Student: The target is a CSD domain-containing protein from Ensifer: MITGTIMRFDFNRGYGFVQPEDGSRAVYVDARALYRSGIKSIFPGQTFRFEIWKDEKGRIAARNLRL
The starting binder is an antibody Fv: VH: EVQLLESGPGLVKPSQTLSLTCTVSGGSISSIEYHWSWIRQHPGKGLEWIGYIYFTGRTNYNPSLKSRVAMSVDTSKNQFSLTLSSVTAADTAVYYCARDNLFIYAFDIWGQGTLVTVSS VL: DIQMTQSPSSLSASVGDRVTIACRASQSISILLNWYQQKPGKAPKLLIYAADNLESGVPSRFSGSGSGTDFTLTISSVRPEDFATYFCQQTTNYPDTFGQGTKVDIK

Co-folded model of the target and the binder:
């Protein structure tokens, strides 16, 4: 589990990025991952614990997000 | 089609400051999904990551160069820039700007590169 | 910093040969390994990202494999346009670091 902060989320495109606290590369997150994690709403600066995985499209993404 | 193009002087004297600009065309530099990076290639050697700038102005520099490097972004001109101070012959290299795609963690678009020679 | 070591440094191959290039990381980088192709006088071009994903437009004769510290780029049947230098790159931790390159020459 990695801790990070949601920096930007494009609601029209349905995705955004979470910045890990250790300064490593920002991690893609989409609305589907948030929905599957039970997260109903988000706001800038909100912190999550999450896992990094390679999705079926080859993207490096967040999953299993927890507040 | 997104393209990147480096510009700046090809010859710099020792102890002076190297300045380069990358112009982004066919897409916006103000994009949440990209970091805008500089990478250099020394003659006969490998590639060295210099650092990145994000469109908000946030930067991250290679610790080996951090004391001499500065980057800036001008979103109105769709450009980002590199300065490297106090250059020596060791800074002679081909300098590339590159787009870091945060979906895939890779440099998916590179500029053509510009040779900068540091010589008396 | 994470050191990336490629082997061999150079190799010669005939058209149609199977070519393999190895890349080793000094510590685990999971699957966060990319491969780039560079022809003389040109910028690097992304071939493979996240160890085994082909970038759009890259021919299927290219493939990547590995995880952890050991990675391989394979060209199943080399063609004349594949004679180039190949670089691996880790993207786990900053600074990003590249292998020293592998030059693939025509025999």
């Amino acid at each position: 589990m990695i801790t990070g902060t949601i920096m930007r989320f494009d609601f029209n495109r349905g995705y955004g990025f979470v910045q890990p606290e250790d300064g490593s590369r920002a991690v893609y997150v989409d609305a589907r991952a948030l929905y599957r994690s039970g997260i109903k709403s988000i706001f800038p600066g909100q912190t999550f614990r999450f896992e990094i995985w390679k999705d079926e499209k080859g993207r490096i993404a967040a999953r299993n997000l927890r507040l | 089609e997104v393209q990147l193009l480096e510009s700046g002087p090809g010859l710099v004297k020792p102890s002076q400051t190297l300045s380069l600009t990358c112009t982004v065309s066919g897409g916006s530099i103000s994009s949440i999904e990209y970091h805008w990076s500089w990478i250099r290639q020394h003659p006969g050697k490998g590639l060295e990551w210099i650092g990145y700038i994000y469109f908000t102005g946030r930067t991250n520099y290679n610790p080996s160069l951090k004391s001499r490097v500065a980057m800036s972004v001008d979103t109105s001109k769709n450009q980002f820039s590199l300065t490297l101070s106090s250059v020596t012959a060791a800074d002679t290299a081909v300098y590339y700007c590159a787009r870091d795609n945060l979906f895939i963690y890779a440099f998916d678009i590179w500029g053509q590169g510009t040779l900068v020679t540091v010589s008396s | 910093d994470i050191q990336m070591t490629q082997s061999p440094s150079s190799l010669s191959a005939s058209v149609g040969d199977r070519v393999t290039i190895a890349c080793r990381a000094s510590q685990s980088i999971s699957i966060l390994l990319n491969w780039y192709q560079q022809k003389p006088g040109k910028a690097p071009k992304l071939l493979i990202y996240a160890a085994d994903n082909l970038e759009s437009g890259v021919p299927s004769r290219f493939s990547g494999s590995g995880s952890g510290t050991d990675f391989t780029l394979t060209i199943s049947s080399v063609r004349p346009e594949d004679f180039a230098t190949y670089f691996c790159q880790q993207t786990t931790n900053y600074p990003d670091t590249f292998g020293q390159g592998t030059k693939v020459d025509i025999k």
What is the site like?

Tutor: Its strands display Y15, F17, Y28 and I60 among basic residues, including R8, K54, R59 and, on loops, R13 and R25. Target residues have no prefix, while H: and L: mark the antibody's heavy and light chains, each numbered sequentially. Every structure and outcome here is a computed prediction, not a measurement.

Student: How does a trial of H:E33D in CDR-H1 and H:F103P in CDR-H3 fare?

Tutor: Predicted affinity is higher. The shorter H:D33 keeps the salt bridge to R13 and trades contact with F17 for packing and hydrogen bonding with Y15. H:P103 gives up Y15 but retains F17, Y28, R59 and the backbone hydrogen bond to I60. Neither mutation can be credited alone, and both enter the parent, the best design so far.

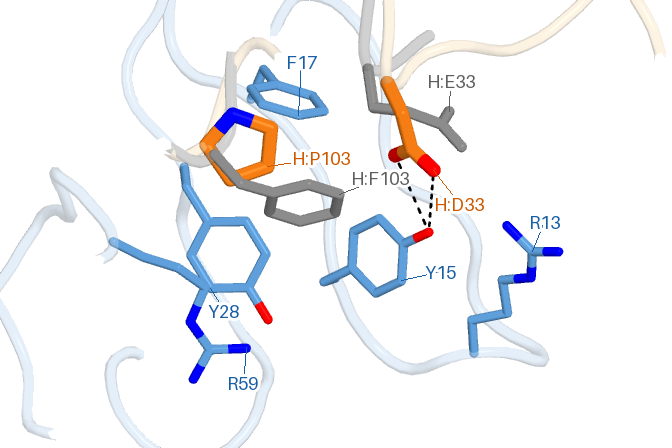
H:F103P and H:E33D near R13, Y15, F17, Y28 and R59, with old side chains gray, new ones orange and target residues blue. In every panel, a dashed line is a polar contact in that particular model; the discussion ignores those that don't recur across predictions.

Student: What about H:P103Q with L:Y94E in CDR-L3?

Tutor: The calculation disfavors the pair. Glutamine keeps the backbone bond but loses F17, while glutamate, despite its complementary charge, fails to replace the tyrosine's packing against R25. Either loss could matter.

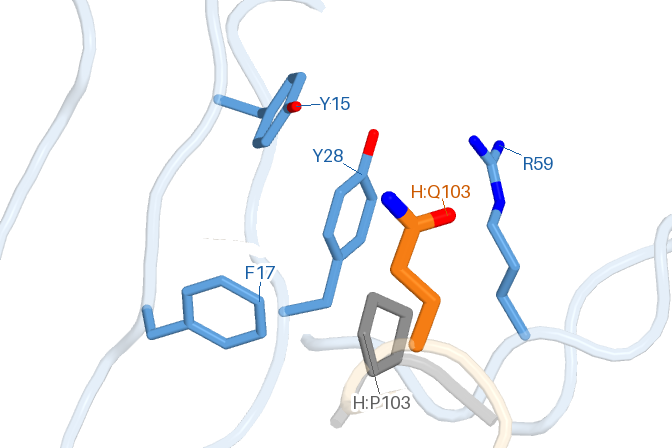
H:P103Q beside Y15, F17, Y28 and R59.

Student: And H:P103F together with L:T91D in CDR-L3?

Tutor: This is predicted to bind far more weakly. In the parent, H:P103 lies against F17 and Y28, and L:T91 against R25. The variant has no reliable binding pose. Since the starting design accommodates H:F103, I suspect the aspartate, though this trial cannot separate them.

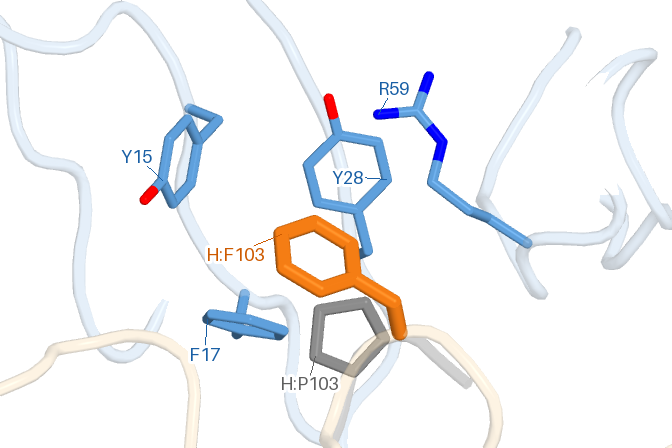
H:P103F near Y15, F17, Y28 and R59.

Student: What does L:D52Y do in CDR-L2?

Tutor: Predicted affinity is much lower. L:D52 forms a salt bridge with K54 that a neutral tyrosine cannot make. The modelled complex becomes uncertain, suggesting that this charge pair is an anchor.

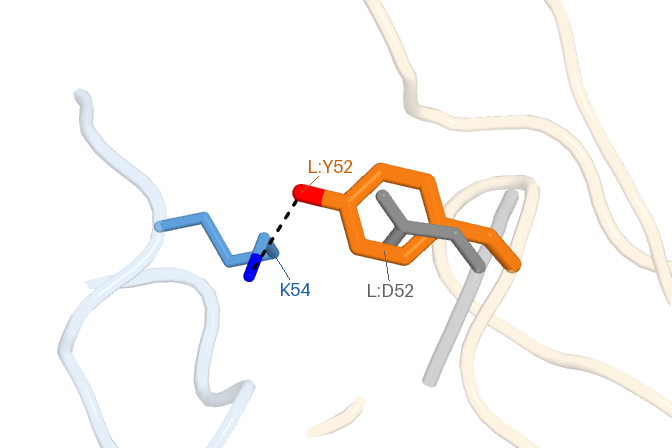
L:D52Y next to K54.

Student: Suppose we combine H:D33K with L:N53L in CDR-L2?

Tutor: That is computed to be strongly unfavorable, and no dependable pose emerges. Lysine puts a positive charge where aspartate pairs with R13, and leucine cannot make asparagine's hydrogen bond to K54. Both are plausible causes.

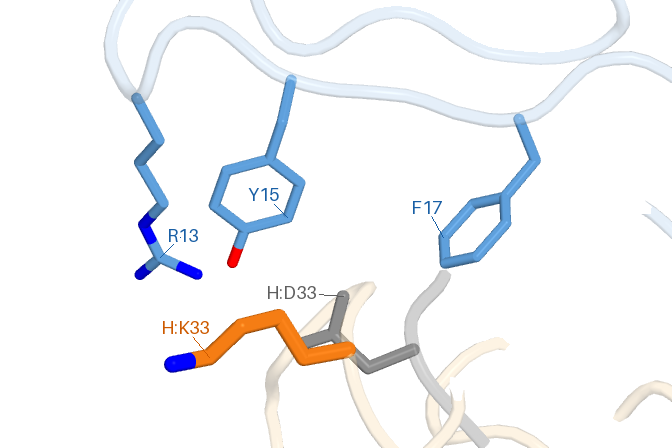
H:D33K with R13, Y15 and F17.

Student: How about L:T91W?

Tutor: The calculation strongly disfavors it. The small threonine rests against R25, whereas with tryptophan the antibody cannot be placed convincingly. I infer that this spot has little room for a bulky ring.

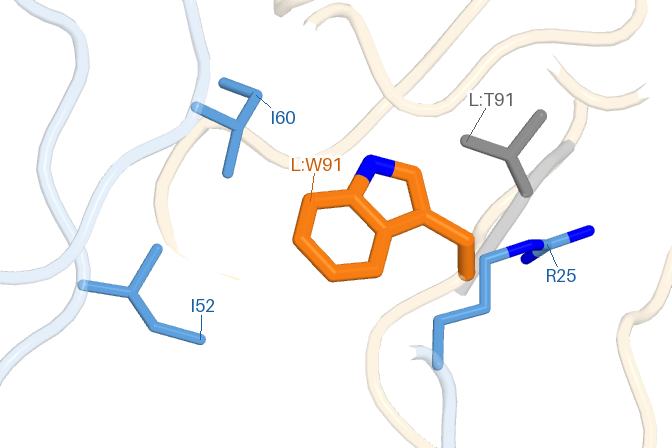
L:T91W near R25, I52 and I60.

Student: What happens with H:T56S in CDR-H2 plus L:Y94E?

Tutor: The design is predicted to bind more weakly. H:T56 only grazes R8, and serine makes no lasting contact. L:E94 merely brushes R25, where tyrosine packs, and H:Y54 loses M7. Both trials containing L:Y94E cast suspicion on it, without isolating it.

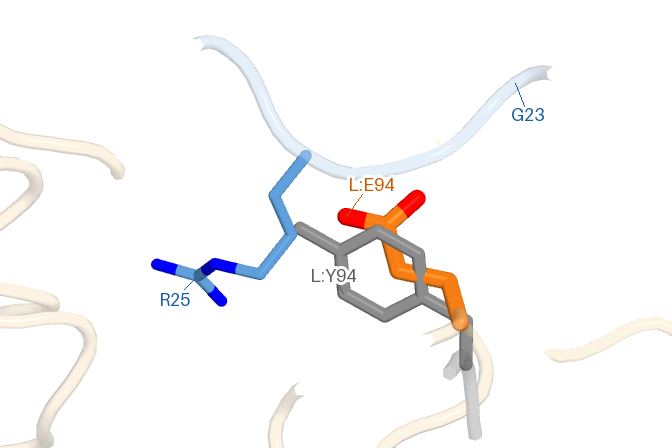
L:Y94E beside G23 and R25.

Student: And H:I104M in CDR-H3?

Tutor: Predicted affinity is lower. H:I104 only skims G58 and R59, yet methionine leaves the pose in doubt. The contacts don't explain this, though the branched isoleucine might help shape the loop.

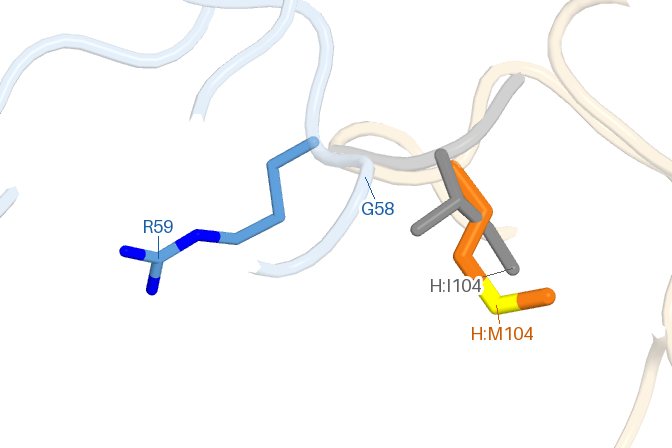
H:I104M near G58 and R59.

Student: What comes of L:L32F in CDR-L1?

Tutor: It is predicted to bind much more tightly. Both residues pack against I60, but the broader ring probably covers that hydrophobic patch more fully. Elsewhere, H:Y54 takes over from H:F55 against R8, and H:Y105 loses its hydrogen bond to the R25 backbone. The mutation joins the parent.

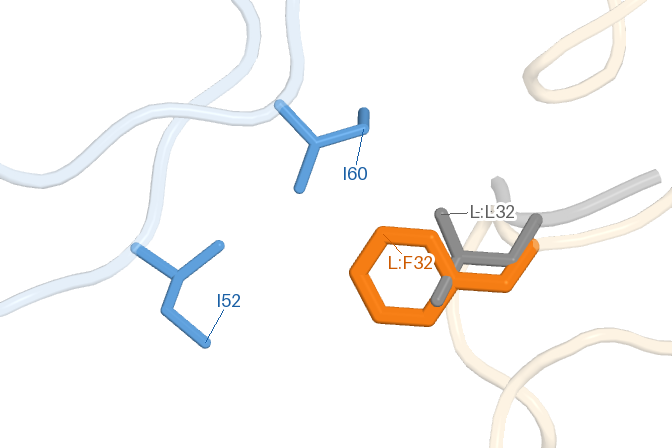
L:L32F alongside I52 and I60.

Student: How do H:P103F and H:Y105W, both in CDR-H3, fare?

Tutor: The pair is computed to be favorable. H:F103 adds Y15 to the proline's contacts. H:W105, like tyrosine, packs against R25 and I60 and hydrogen bonds to the A26 backbone, while L:Y94 gains S24. Larger rings may fill the site better, but their separate contributions are unknown. Both are carried forward.

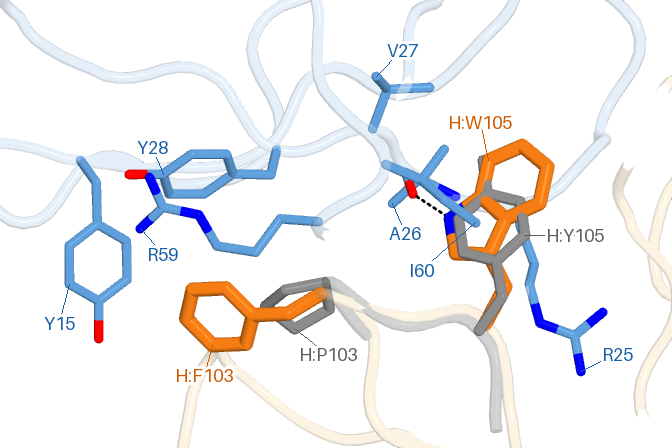
H:P103F and H:Y105W among Y15, R25, A26, Y28, R59 and I60.

Student: What of H:I32Y in CDR-H1 with L:D96T in CDR-L3?

Tutor: These are disfavored by the calculation. Isoleucine spans R8, Y15 and F17, but tyrosine keeps only R8. Threonine gives up the salt bridge to R25, and L:T91 also loses its backbone hydrogen bond to that arginine. Hydrophobic packing and charge pairing suffer together, so either may be responsible.

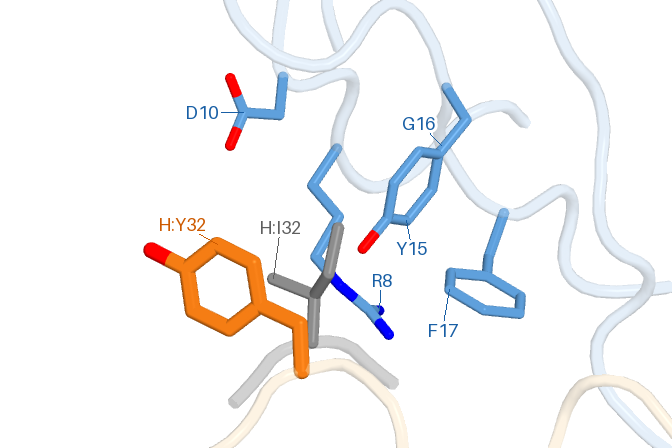
H:I32Y near R8, Y15 and F17.

Student: And L:F32L combined with L:A50E in CDR-L2?

Tutor: Predicted affinity is far lower. In this parent L:F32 reaches both I52 and I60, while leucine reaches only I60. L:A50 nestles against K54 and hydrogen bonds to it through the backbone, but glutamate lies against I60 instead. The L:D52 salt bridge and the backbone bond from H:F103 to I60 also vanish. Undoing L:L32F probably costs something, and the glutamate may crowd its neighbors.

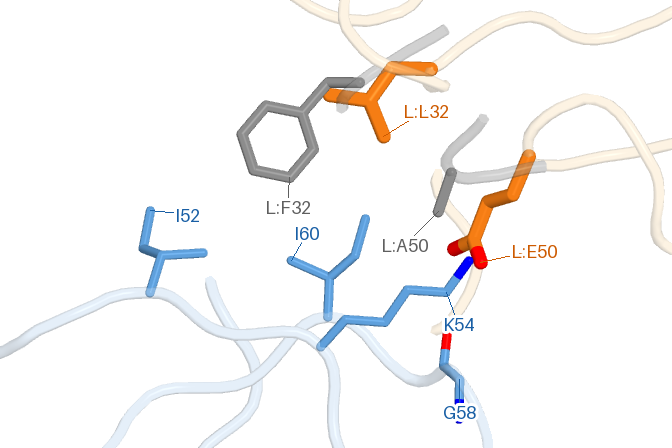
L:A50E and L:F32L with I52, K54, G58 and I60.

Student: What does L:Y94A do?

Tutor: It is computed to be unfavorable. Tyrosine covers S24 and R25, whereas alanine just grazes G23. This isolated change suggests that the ring's packing matters, consistent with the glutamate trials.

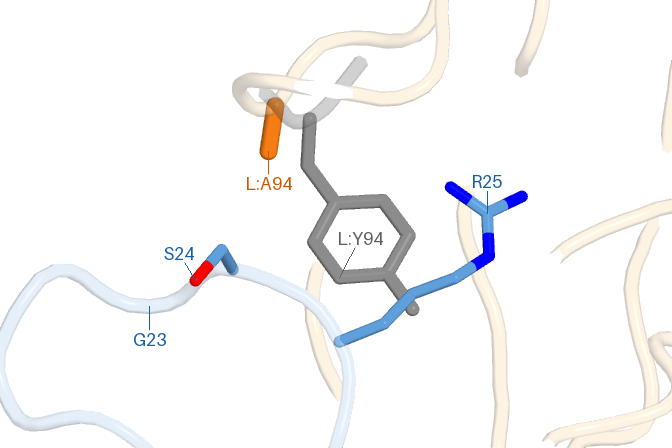
L:Y94A beside G23, S24 and R25.

Student: How about H:I32V with L:Y94W?

Tutor: The combination is predicted to bind much more weakly. Valine keeps R8 but loses Y15 and F17, and H:Y54 loses M7. Tryptophan retains S24 and R25 and adds a hydrogen bond to the G23 backbone. The contacts point toward valine as the cause, although tryptophan is not cleared.

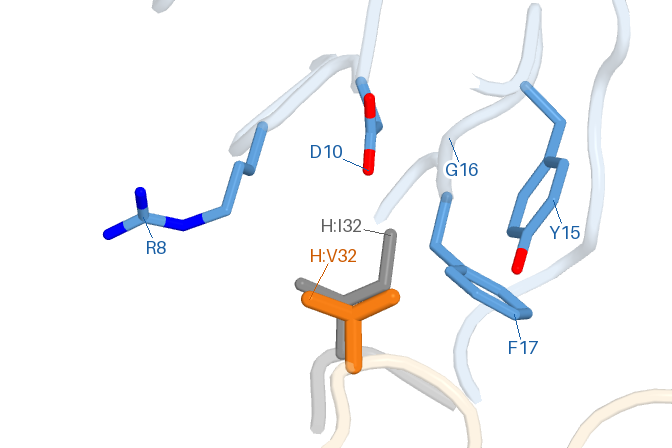
H:I32V near R8, Y15 and F17.

Student: And H:R58Y in CDR-H2 with H:W105E?

Tutor: The calculation strongly disfavors them, and gives no trustworthy pose. H:R58 has only glancing contact with M7 and Q19, while H:W105 packs against R25 and I60. Swapping that large ring for a charge seems the likelier problem, though neither mutation is tested alone.

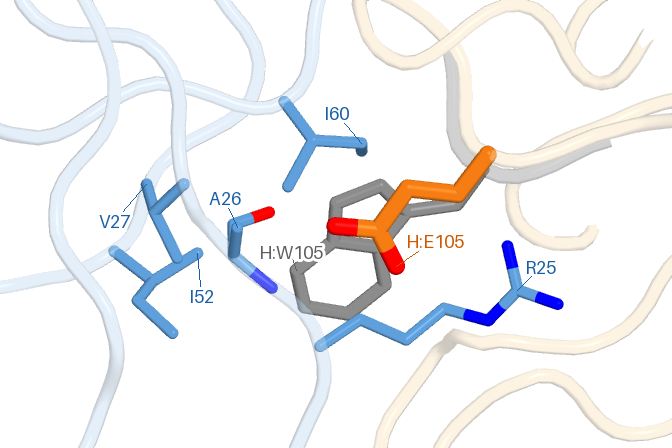
H:W105E near R25, A26 and I60.

Student: Which design comes out best overall?

Tutor: The one carrying H:E33D, H:Y105W and L:L32F, with the original H:F103 restored. It is predicted to bind much more tightly than the start, with a confidently modelled interface. Its sequence is: VH: EVQLLESGPGLVKPSQTLSLTCTVSGGSISSIDYHWSWIRQHPGKGLEWIGYIYFTGRTNYNPSLKSRVAMSVDTSKNQFSLTLSSVTAADTAVYYCARDNLFIWAFDIWGQGTLVTVSS VL: DIQMTQSPSSLSASVGDRVTIACRASQSISIFLNWYQQKPGKAPKLLIYAADNLESGVPSRFSGSGSGTDFTLTISSVRPEDFATYFCQQTTNYPDTFGQGTKVDIK

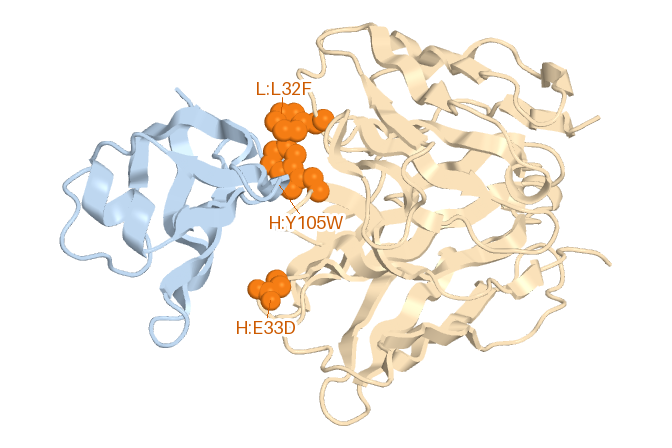
The final complex, with the target pale blue, the binder pale orange and side chains that differ from the start as orange spheres.

Student: So what does this target want from a binder?

Tutor: The predictions favor well-fitted hydrophobic side chains, flanked by acids that meet its basic residues. H:I32 and H:F103 cover Y15 and F17, and position 103 also bonds to the I60 backbone, which proline can do too. Aromatic rings suit L:F32 over I52 and I60, H:W105 between R25 and I60, and L:Y94 against S24 and R25. The clearest single-mutation evidence among these supports L:F32 and L:Y94.

For polar contacts, they favor L:D52 and L:N53 at K54, and H:D100 and L:D96 at R25, although H:D100 is never varied. H:D33 hydrogen bonds to Y15 in the final design, where its earlier salt bridge to R13 is no longer evident.

They argue against removing the acid at L:D52, adding bulk at L:T91, shrinking L:Y94 or putting methionine at H:I104. Paired trials suggest, less firmly, keeping H:I32, a small L:A50 and no positive charge at H:D33. Finally, a basic target does not welcome acids everywhere: every trial that puts one in place of an uncharged packing residue is computed to be unfavorable.